The target is the putative CheY-P phosphatase CheC1 from Halobacterium.

Target sequence: MSTMIDIRRLQTVNELAREGASTVAENMSQLTGVETQMQITKINVIDVEDLGAHLGAAKQVGVSVPLKEQPYGSVLVLFDDESARRVAGTMMGGIESEGGGYSDMERSAIREVGNIMTSGFIDGWANVLGRTIDISTPQLIRASGEDIASHCVDPGEHEIAMVFDAELHAPDANVEAKIYSFPDIEAFVSMINSI

Starting binder sequence: GEEEMAEGVKLYIHLSLGPEGPEASISKWREKAKTDEEAREVLEEFESYSLDEQARIAYQAFMDYLEEENISFSEKNLENIKKSIEEEVAQ

Folding the sequences together gives this model.
């Protein structure tokens, strides 16, 4: 039984990435009222144990959203603190907090933005695949890349991770975010081979 | 030259990705070469190179393809690609 895809099918994989990113940008532009741009960086094939380093050593505000069906895995939206606060403020009608912590309202706002971005990304995939993919409840975590990665993946399941990277910029709002999708690679391969 | 050979290899060598990493395979190329003259001619030229040269050429074809598709492999996984290619051409 083949658990492999031909590397030439990665052109389709890139189309998924681009459509997902485009849909996120559209949703975020509507949400914020300002132009949002996406920049796709690369699809990265790395060892699962290196995922934390890939996400970065700095403490970041992450929204993790597991997928409920094929290809499973998670979508992760990362903000630095300044971007997270600006996005939360936008959701709360422009109210910005001062101080080092995040209020319950800010946390809810950030989870909702992460959910909207994840939904946009997955809807983009659904457009290419011709079907929907259910997502789970967003979970907020503020931690280093290593701690976030430990939250998102079980290191014993597979040795290899395929990571879809995208970077979102809303320069007029001075907001940046990174989006990482790391489906279960076996389920992802099966999905690509079925189409 | 080897550069021109790598372009031919890109057309026929089977490069795959799965949960245990990337793999190279020549088996489908060999099967196609039984009925396709162009595939056969390219395969015969490729196999006329030494095993080290075959591995280098196939690796270059893979790297060219990854660049075209904007896909990056970690250094450790690139070494695994090289090993897979070396094992495949030696068979």
């Amino acid at each position: 039984m083949s658990t492999m895809i031909d590397i030439r099918r990665l052109q389709t994989v890139n189309e998924l990435a681009r459509e997902g990113a485009s849909t996120v940008a559209e949703n975020m532009s509507q949400l914020t009222g300002v132009e949002t741009q996406m920049q796709i960086t690369k699809i990265n094939v790395i060892d699962v144990e290196d995922l934390g380093a890939h996400l970065g050593a700095a403490k970041q505000v992450g929204v993790s959203v597991p997928l409920k069906e094929q290809p499973y895995g998670s979508v992760l939206v990362l903000f630095d603190d300044e971007s997270a606060r600006r996005v939360a403020g936008t959701m709360m009608g422009g109210i910005e907090s001062e101080g080092g912590g995040y209020s319950d309202m800010e946390r809810s706002a950030i989870r909702e933005v992460g959910n909207i971005m994840t939904s946009g990304f997955i809807d983009g995939w659904a457009n290419v695949l011709g079907r929907t993919i259910d997502i789970s409840t967003p979970q907020l975590i503020r931690a280093s890349g290593e701690d976030i990665a430990s939250h998102c993946v079980d290191p014993g399941e597979h040795e290899i991770a395929m990571v879809f990277d995208a970077e979102l910029h809303a320069p007029d709002a001075n907001v940046e975010a990174k989006i990482y999708s790391f489906p279960d690679i076996e389920a992802f391969v099966s999905m690509i081979n079925s189409i | 030259g080897e550069e021109e050979m790598a372009e031919g290899v890109k057309l026929y060598i089977h490069l795959s990705l799965g949960p245990e990493g990337p793999e190279a395979s020549i088996s489908k190329w060999r099967e196609k070469a039984k009925t396709d003259e162009e595939a056969r001619e390219v395969l015969e030229e490729f196999e006329s190179y030494s095993l080290d040269e075959q591995a280098r050429i196939a690796y270059q074809a893979f790297m060219d393809y990854l660049e075209e598709e904007n896909i990056s492999f970690s250094e450790k996984n690139l070494e695994n690609i090289k090993k897979s290619i070396e094992e495949e051409v030696a068979q």

All structures and binding outcomes here are computed predictions, not measurements.

## Trial 1: Positions 11, 13, 16 and 69

With L to N at position 11, I to L at 13, S to E at 16 and E to N at 69, does the binder grip the target more tightly than the starting design does?

Prediction: Yes, far more tightly. The binder shifts, and its L13 and L15 pair backbones with target I7 and I5, whereas L15 previously paired with I7. N11 bonds through its backbone to target R8, and E16 adds a hydrogen bond to target T3. N69 trades hydrogen bonds with target N14 for packing against target Q11 and N14. No single mutation can take the credit. All four carry forward into the reference, the best design so far.

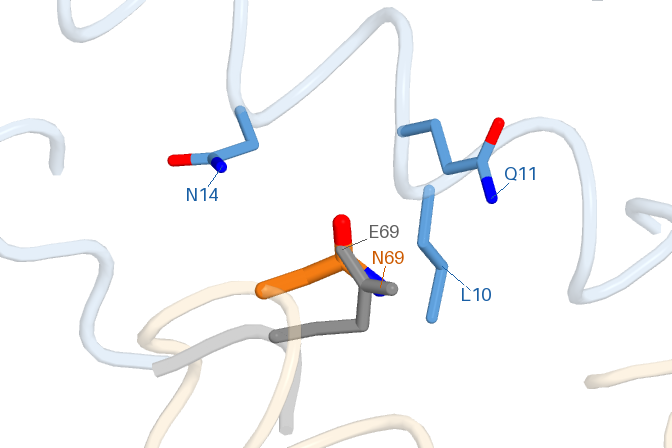
E to N at binder position 69, with the old side chain gray, the new one orange, and target L10, Q11 and N14 blue. Here and below, any dashes link polar atoms that lie close in one sampled model; a bond that most other predictions lack is treated as absent in the text.

## Trial 2: Position 16

Could E to K at position 16 give the binder a tighter hold?

Prediction: No, a looser hold. On the first strand, lysine still lies against target M4 but loses glutamate's hydrogen bond and packing with target T3. A carboxylate may suit that threonine better, though contacts elsewhere also disappear. The reference keeps E16.

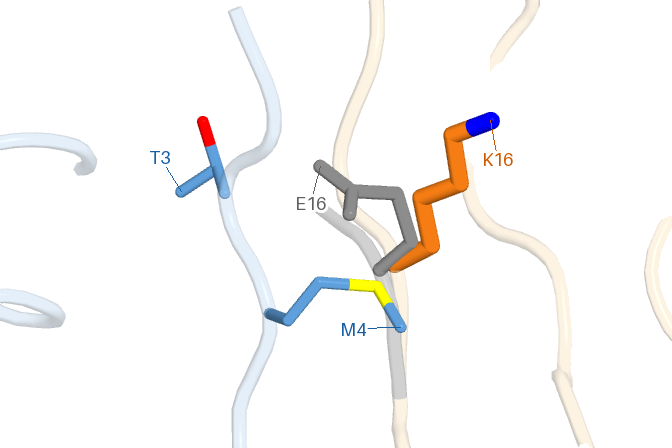
E to K at position 16, beside target T3 and M4.

## Trial 3: Position 65

For Y to I at position 65, which way does binding move, if at all?

Prediction: Upward, binding improves. Tyrosine on the fourth helix touches target I7, R8, L10 and Q11, hydrogen bonding to Q11 and the R8 backbone. Isoleucine keeps only the nonpolar partners, I7 and L10, suggesting that a compact fit matters more here than those bonds. I65 joins the reference.

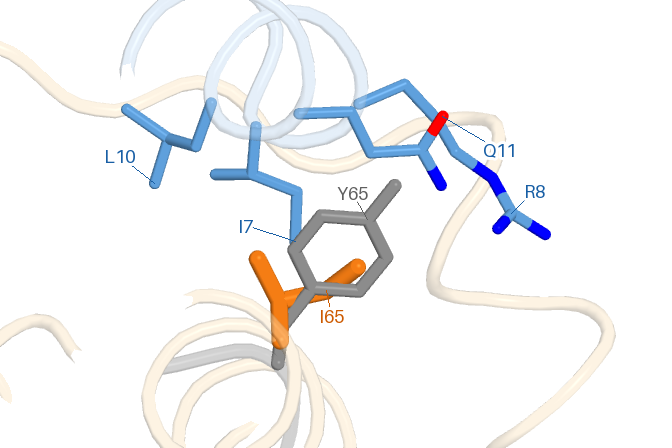
Y to I at position 65, with target I7, R8, L10 and Q11.

## Trial 4: Position 24

Does the variant with A to I at position 24 bind more tightly than the reference?

Prediction: Yes, more tightly. Alanine on the second strand makes no lasting target contact, while isoleucine just reaches target I7. So light a touch explains little, though the larger side chain might also firm up the binder's fold. I24 is carried forward.

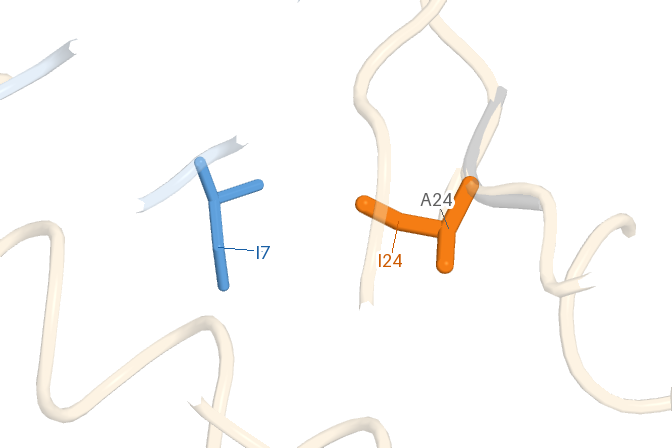
A to I at position 24, near target I7.

## Trial 5: Positions 13, 17, 26 and 28

Could L to F at position 13, L to S at 17, I to Y at 26 and K to A at 28 tighten the hold?

Prediction: No, a much looser hold. In its loop, S17 keeps the backbone bond to target T3 but loses leucine's nonpolar contact with target I185. A28, on the second helix, no longer reaches target M4. F13 retains the contacts with target I7, and position 26 stays off the interface. Lost packing is a plausible cause, but the mutations cannot be separated. None is kept.

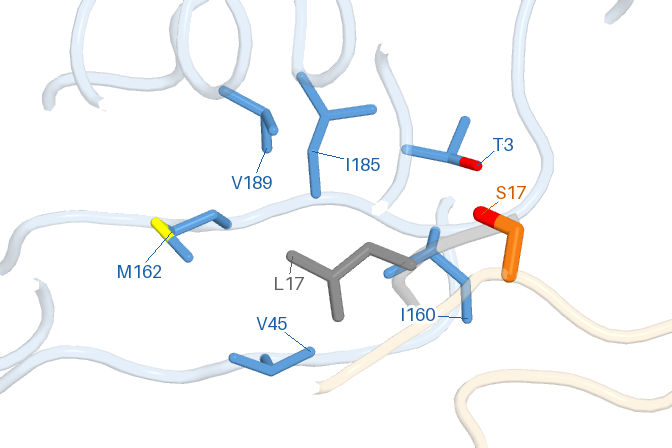
L to S at position 17, with target T3, I160, M162 and I185.

## Trial 6: Positions 13, 65, 72 and 76

How does binding respond to L to I at position 13, I to M at 65, S to W at 72 and K to V at 76?

Prediction: Downward, binding deteriorates sharply. Uncharged V76, on the fifth helix, cannot form lysine's salt bridge with target D47. M65 exchanges target L10 for R8, W72 adds contact with target N44, and I13 still meets target I7. The missing salt bridge and altered packing may both contribute. The reference stands.

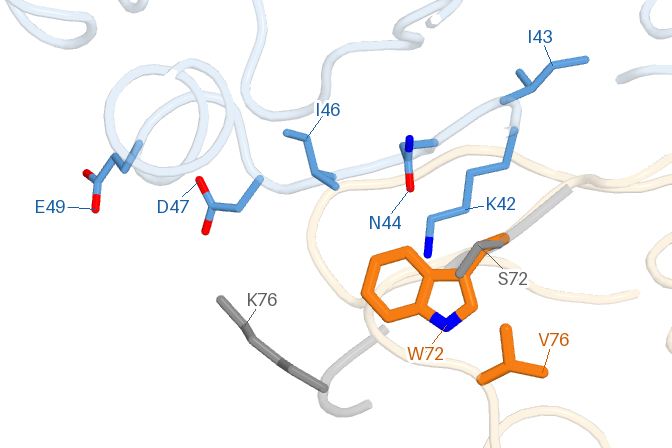
S to W at position 72 and K to V at 76, with target K42, N44 and D47.

## Trial 7: Position 72

Does S to V at position 72 make binding tighter than in the reference?

Prediction: No, about as tight. Either residue on the third strand rests against target K42 and pairs with the backbone of target I43 and V45. Those bonds need no serine hydroxyl, which probably explains the tolerance. S72 stays.

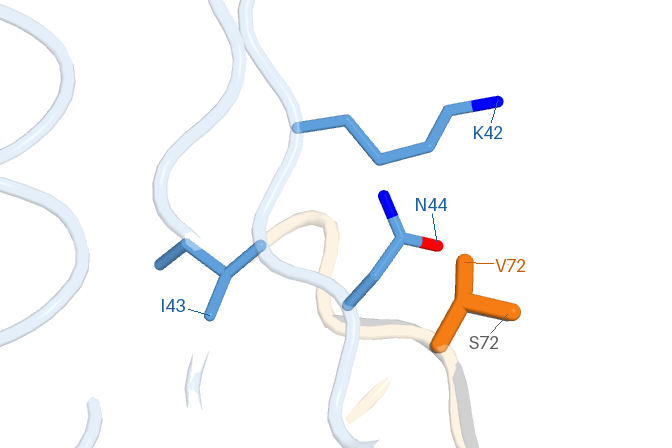
S to V at position 72, alongside target K42, I43 and N44.

## Trial 8: Positions 1, 5, 65 and 87

Could G to S at position 1, M to L at 5, I to T at 65 and E to K at 87 strengthen the hold?

Prediction: No, the hold stays similar. Threonine, branched like isoleucine, preserves the packing on target I7 and L10. The other positions make no stable contact with the target before or after. The reference is unchanged.

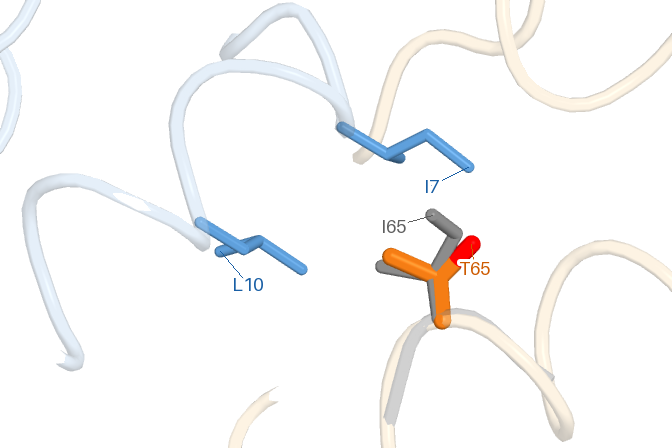
I to T at position 65, with target I7 and L10.

## Trial 9: Position 14

For H to F at position 14, what is the direction of any change in binding?

Prediction: No clear change. Both rings, on the first strand, lie across target M4, I5 and D6, so histidine's polarity seems unnecessary. Binder E16 loses its contacts with target T3 at no evident cost, suggesting that their loss alone does not explain trial 2. H14 remains.

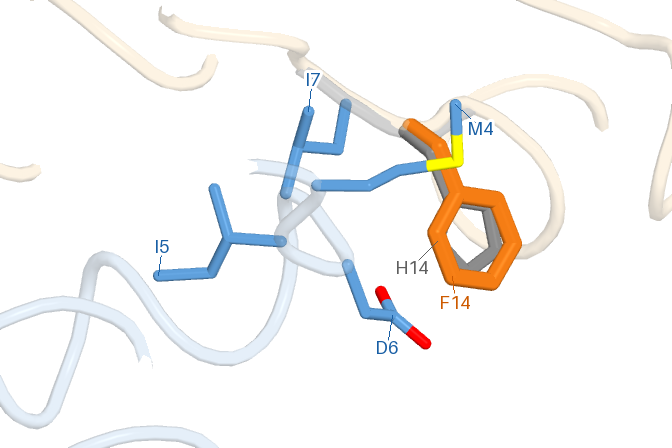
H to F at position 14, with target M4, I5, D6 and I7.

## Trial 10: Position 25

Does the variant with S to N at position 25 bind more tightly than the reference?

Prediction: No, about as tightly. The longer asparagine on the second strand settles against target M4, which serine only grazes, but the added contact brings no apparent benefit. S25 is retained.

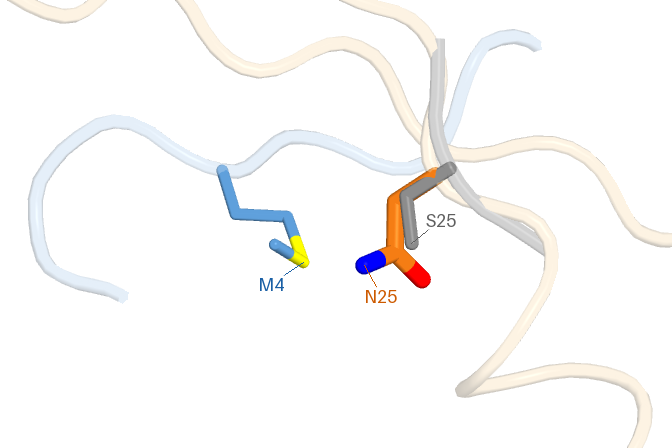
S to N at position 25, beside target M4.

## Trial 11: Positions 17, 30, 57 and 65

Could L to F at position 17, R to K at 30, and I to V at both 57 and 65 give a tighter hold?

Prediction: No, the hold is much the same. F17 keeps target I185 and extends to target I160 and V189, all nonpolar. V65 still meets target I7 and L10, while helix positions 30 and 57 remain outside the interface. Preserved hydrophobic packing may explain the tolerance. No mutation is adopted.

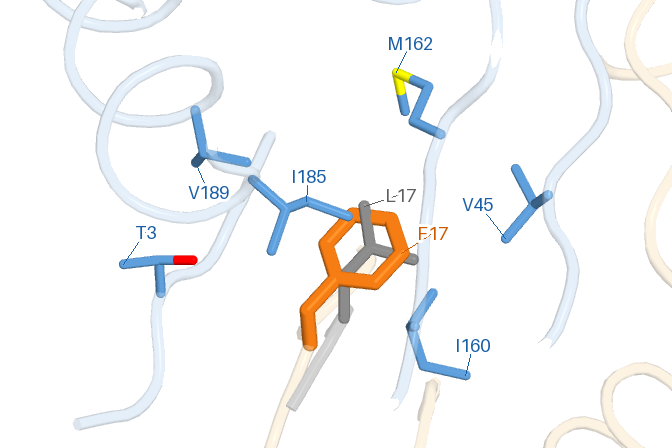
L to F at position 17, with target T3, I160, I185 and V189.

## Trial 12: Position 19

Which way, if either, does P to K at position 19 move binding?

Prediction: Neither way. Both residues in this loop merely brush target E159, and lysine forms no salt bridge despite its opposite charge. The reference keeps P19.

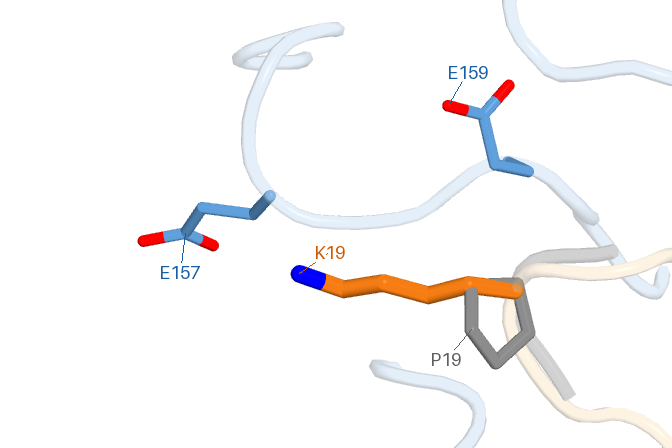
P to K at position 19, near target E157 and E159.

## Trial 13: Position 14

With H to M at position 14, does the binder attach more tightly than the reference?

Prediction: No, about as tightly. Flexible methionine covers target M4, I5 and D6 as histidine does, so a ring appears optional. H14 stays.

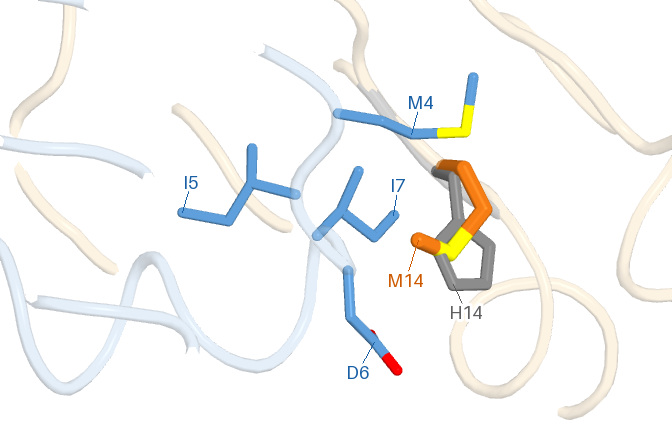
H to M at position 14, with target M4, I5, D6 and I7.

## Trial 14: Position 13

Could L to W at position 13 tighten the binder's hold?

Prediction: No, a far looser hold. This loop residue keeps its backbone bond and packing with target I7, so its own contacts do not explain the drop. Binder N11 stops packing on target R8, and binder N77 loses its bond to target D47. The bulky ring may crowd its surroundings. L13 remains.

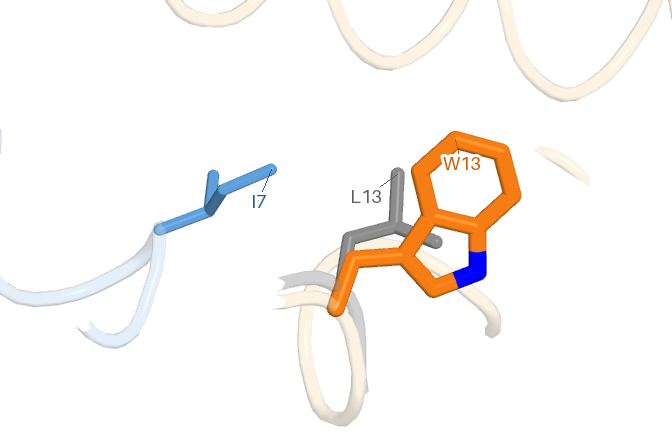
L to W at position 13, beside target I7.

## Trial 15: Position 74

For S to V at position 74, does binding move up, down or neither?

Prediction: No appreciable movement. Serine in this loop skims target V45, and valine skims both V45 and I46, probably too lightly for its hydrophobicity to matter. S74 is kept.

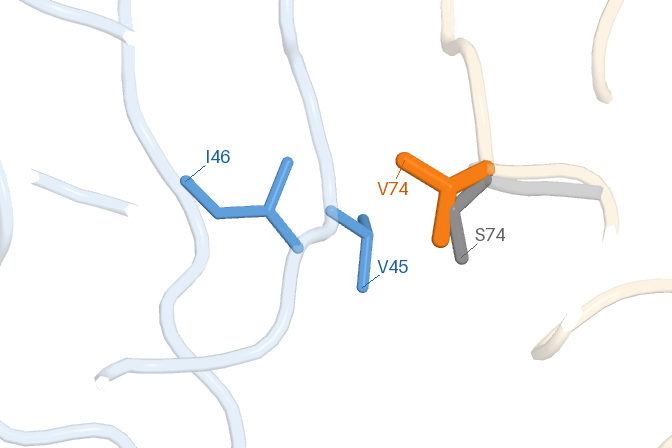
S to V at position 74, near target V45 and I46.

## What does this target want from a binder?

The best design comes from trial 4 and is predicted to bind far more tightly than the start. It carries N11, L13, E16, I24, I65 and N69.

Final binder sequence: GEEEMAEGVKNYLHLELGPEGPEISISKWREKAKTDEEAREVLEEFESYSLDEQARIAYQAFMDILEENNISFSEKNLENIKKSIEEEVAQ

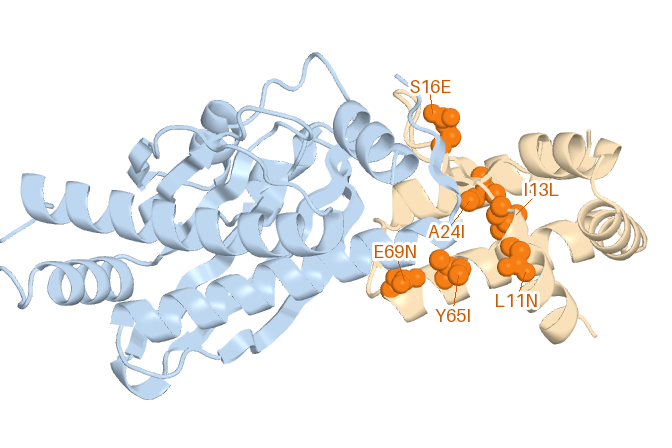
The final complex, with the target pale blue, the binder pale orange, and side chains that differ from the start as orange spheres.

The predictions favor backbone pairing along two stretches of the target. Binder L13, L15 and L17 pair with target I7, I5 and T3, while binder N70 and S72 pair with target I43 and V45. Nearby, hydrophobic binder I71 and F73 cover target L10, I43 and V45, and binder K76 and N77 engage target D47.

Among binder side chains, single mutations favor isoleucine over tyrosine at 65, isoleucine over alanine at 24, glutamate over lysine at 16 and, strongly, leucine over tryptophan at 13. Combined mutations suggest, less certainly, keeping a compact branched residue at 65, a sizeable hydrophobic one at 17, and the lysines at 28 and 76. Positions 14, 19, 25, 72 and 74 accept the single mutations tried without predicted gain. The clearest things to avoid in these models are a bulky aromatic ring at 13 or 65 and a charge reversal at 16.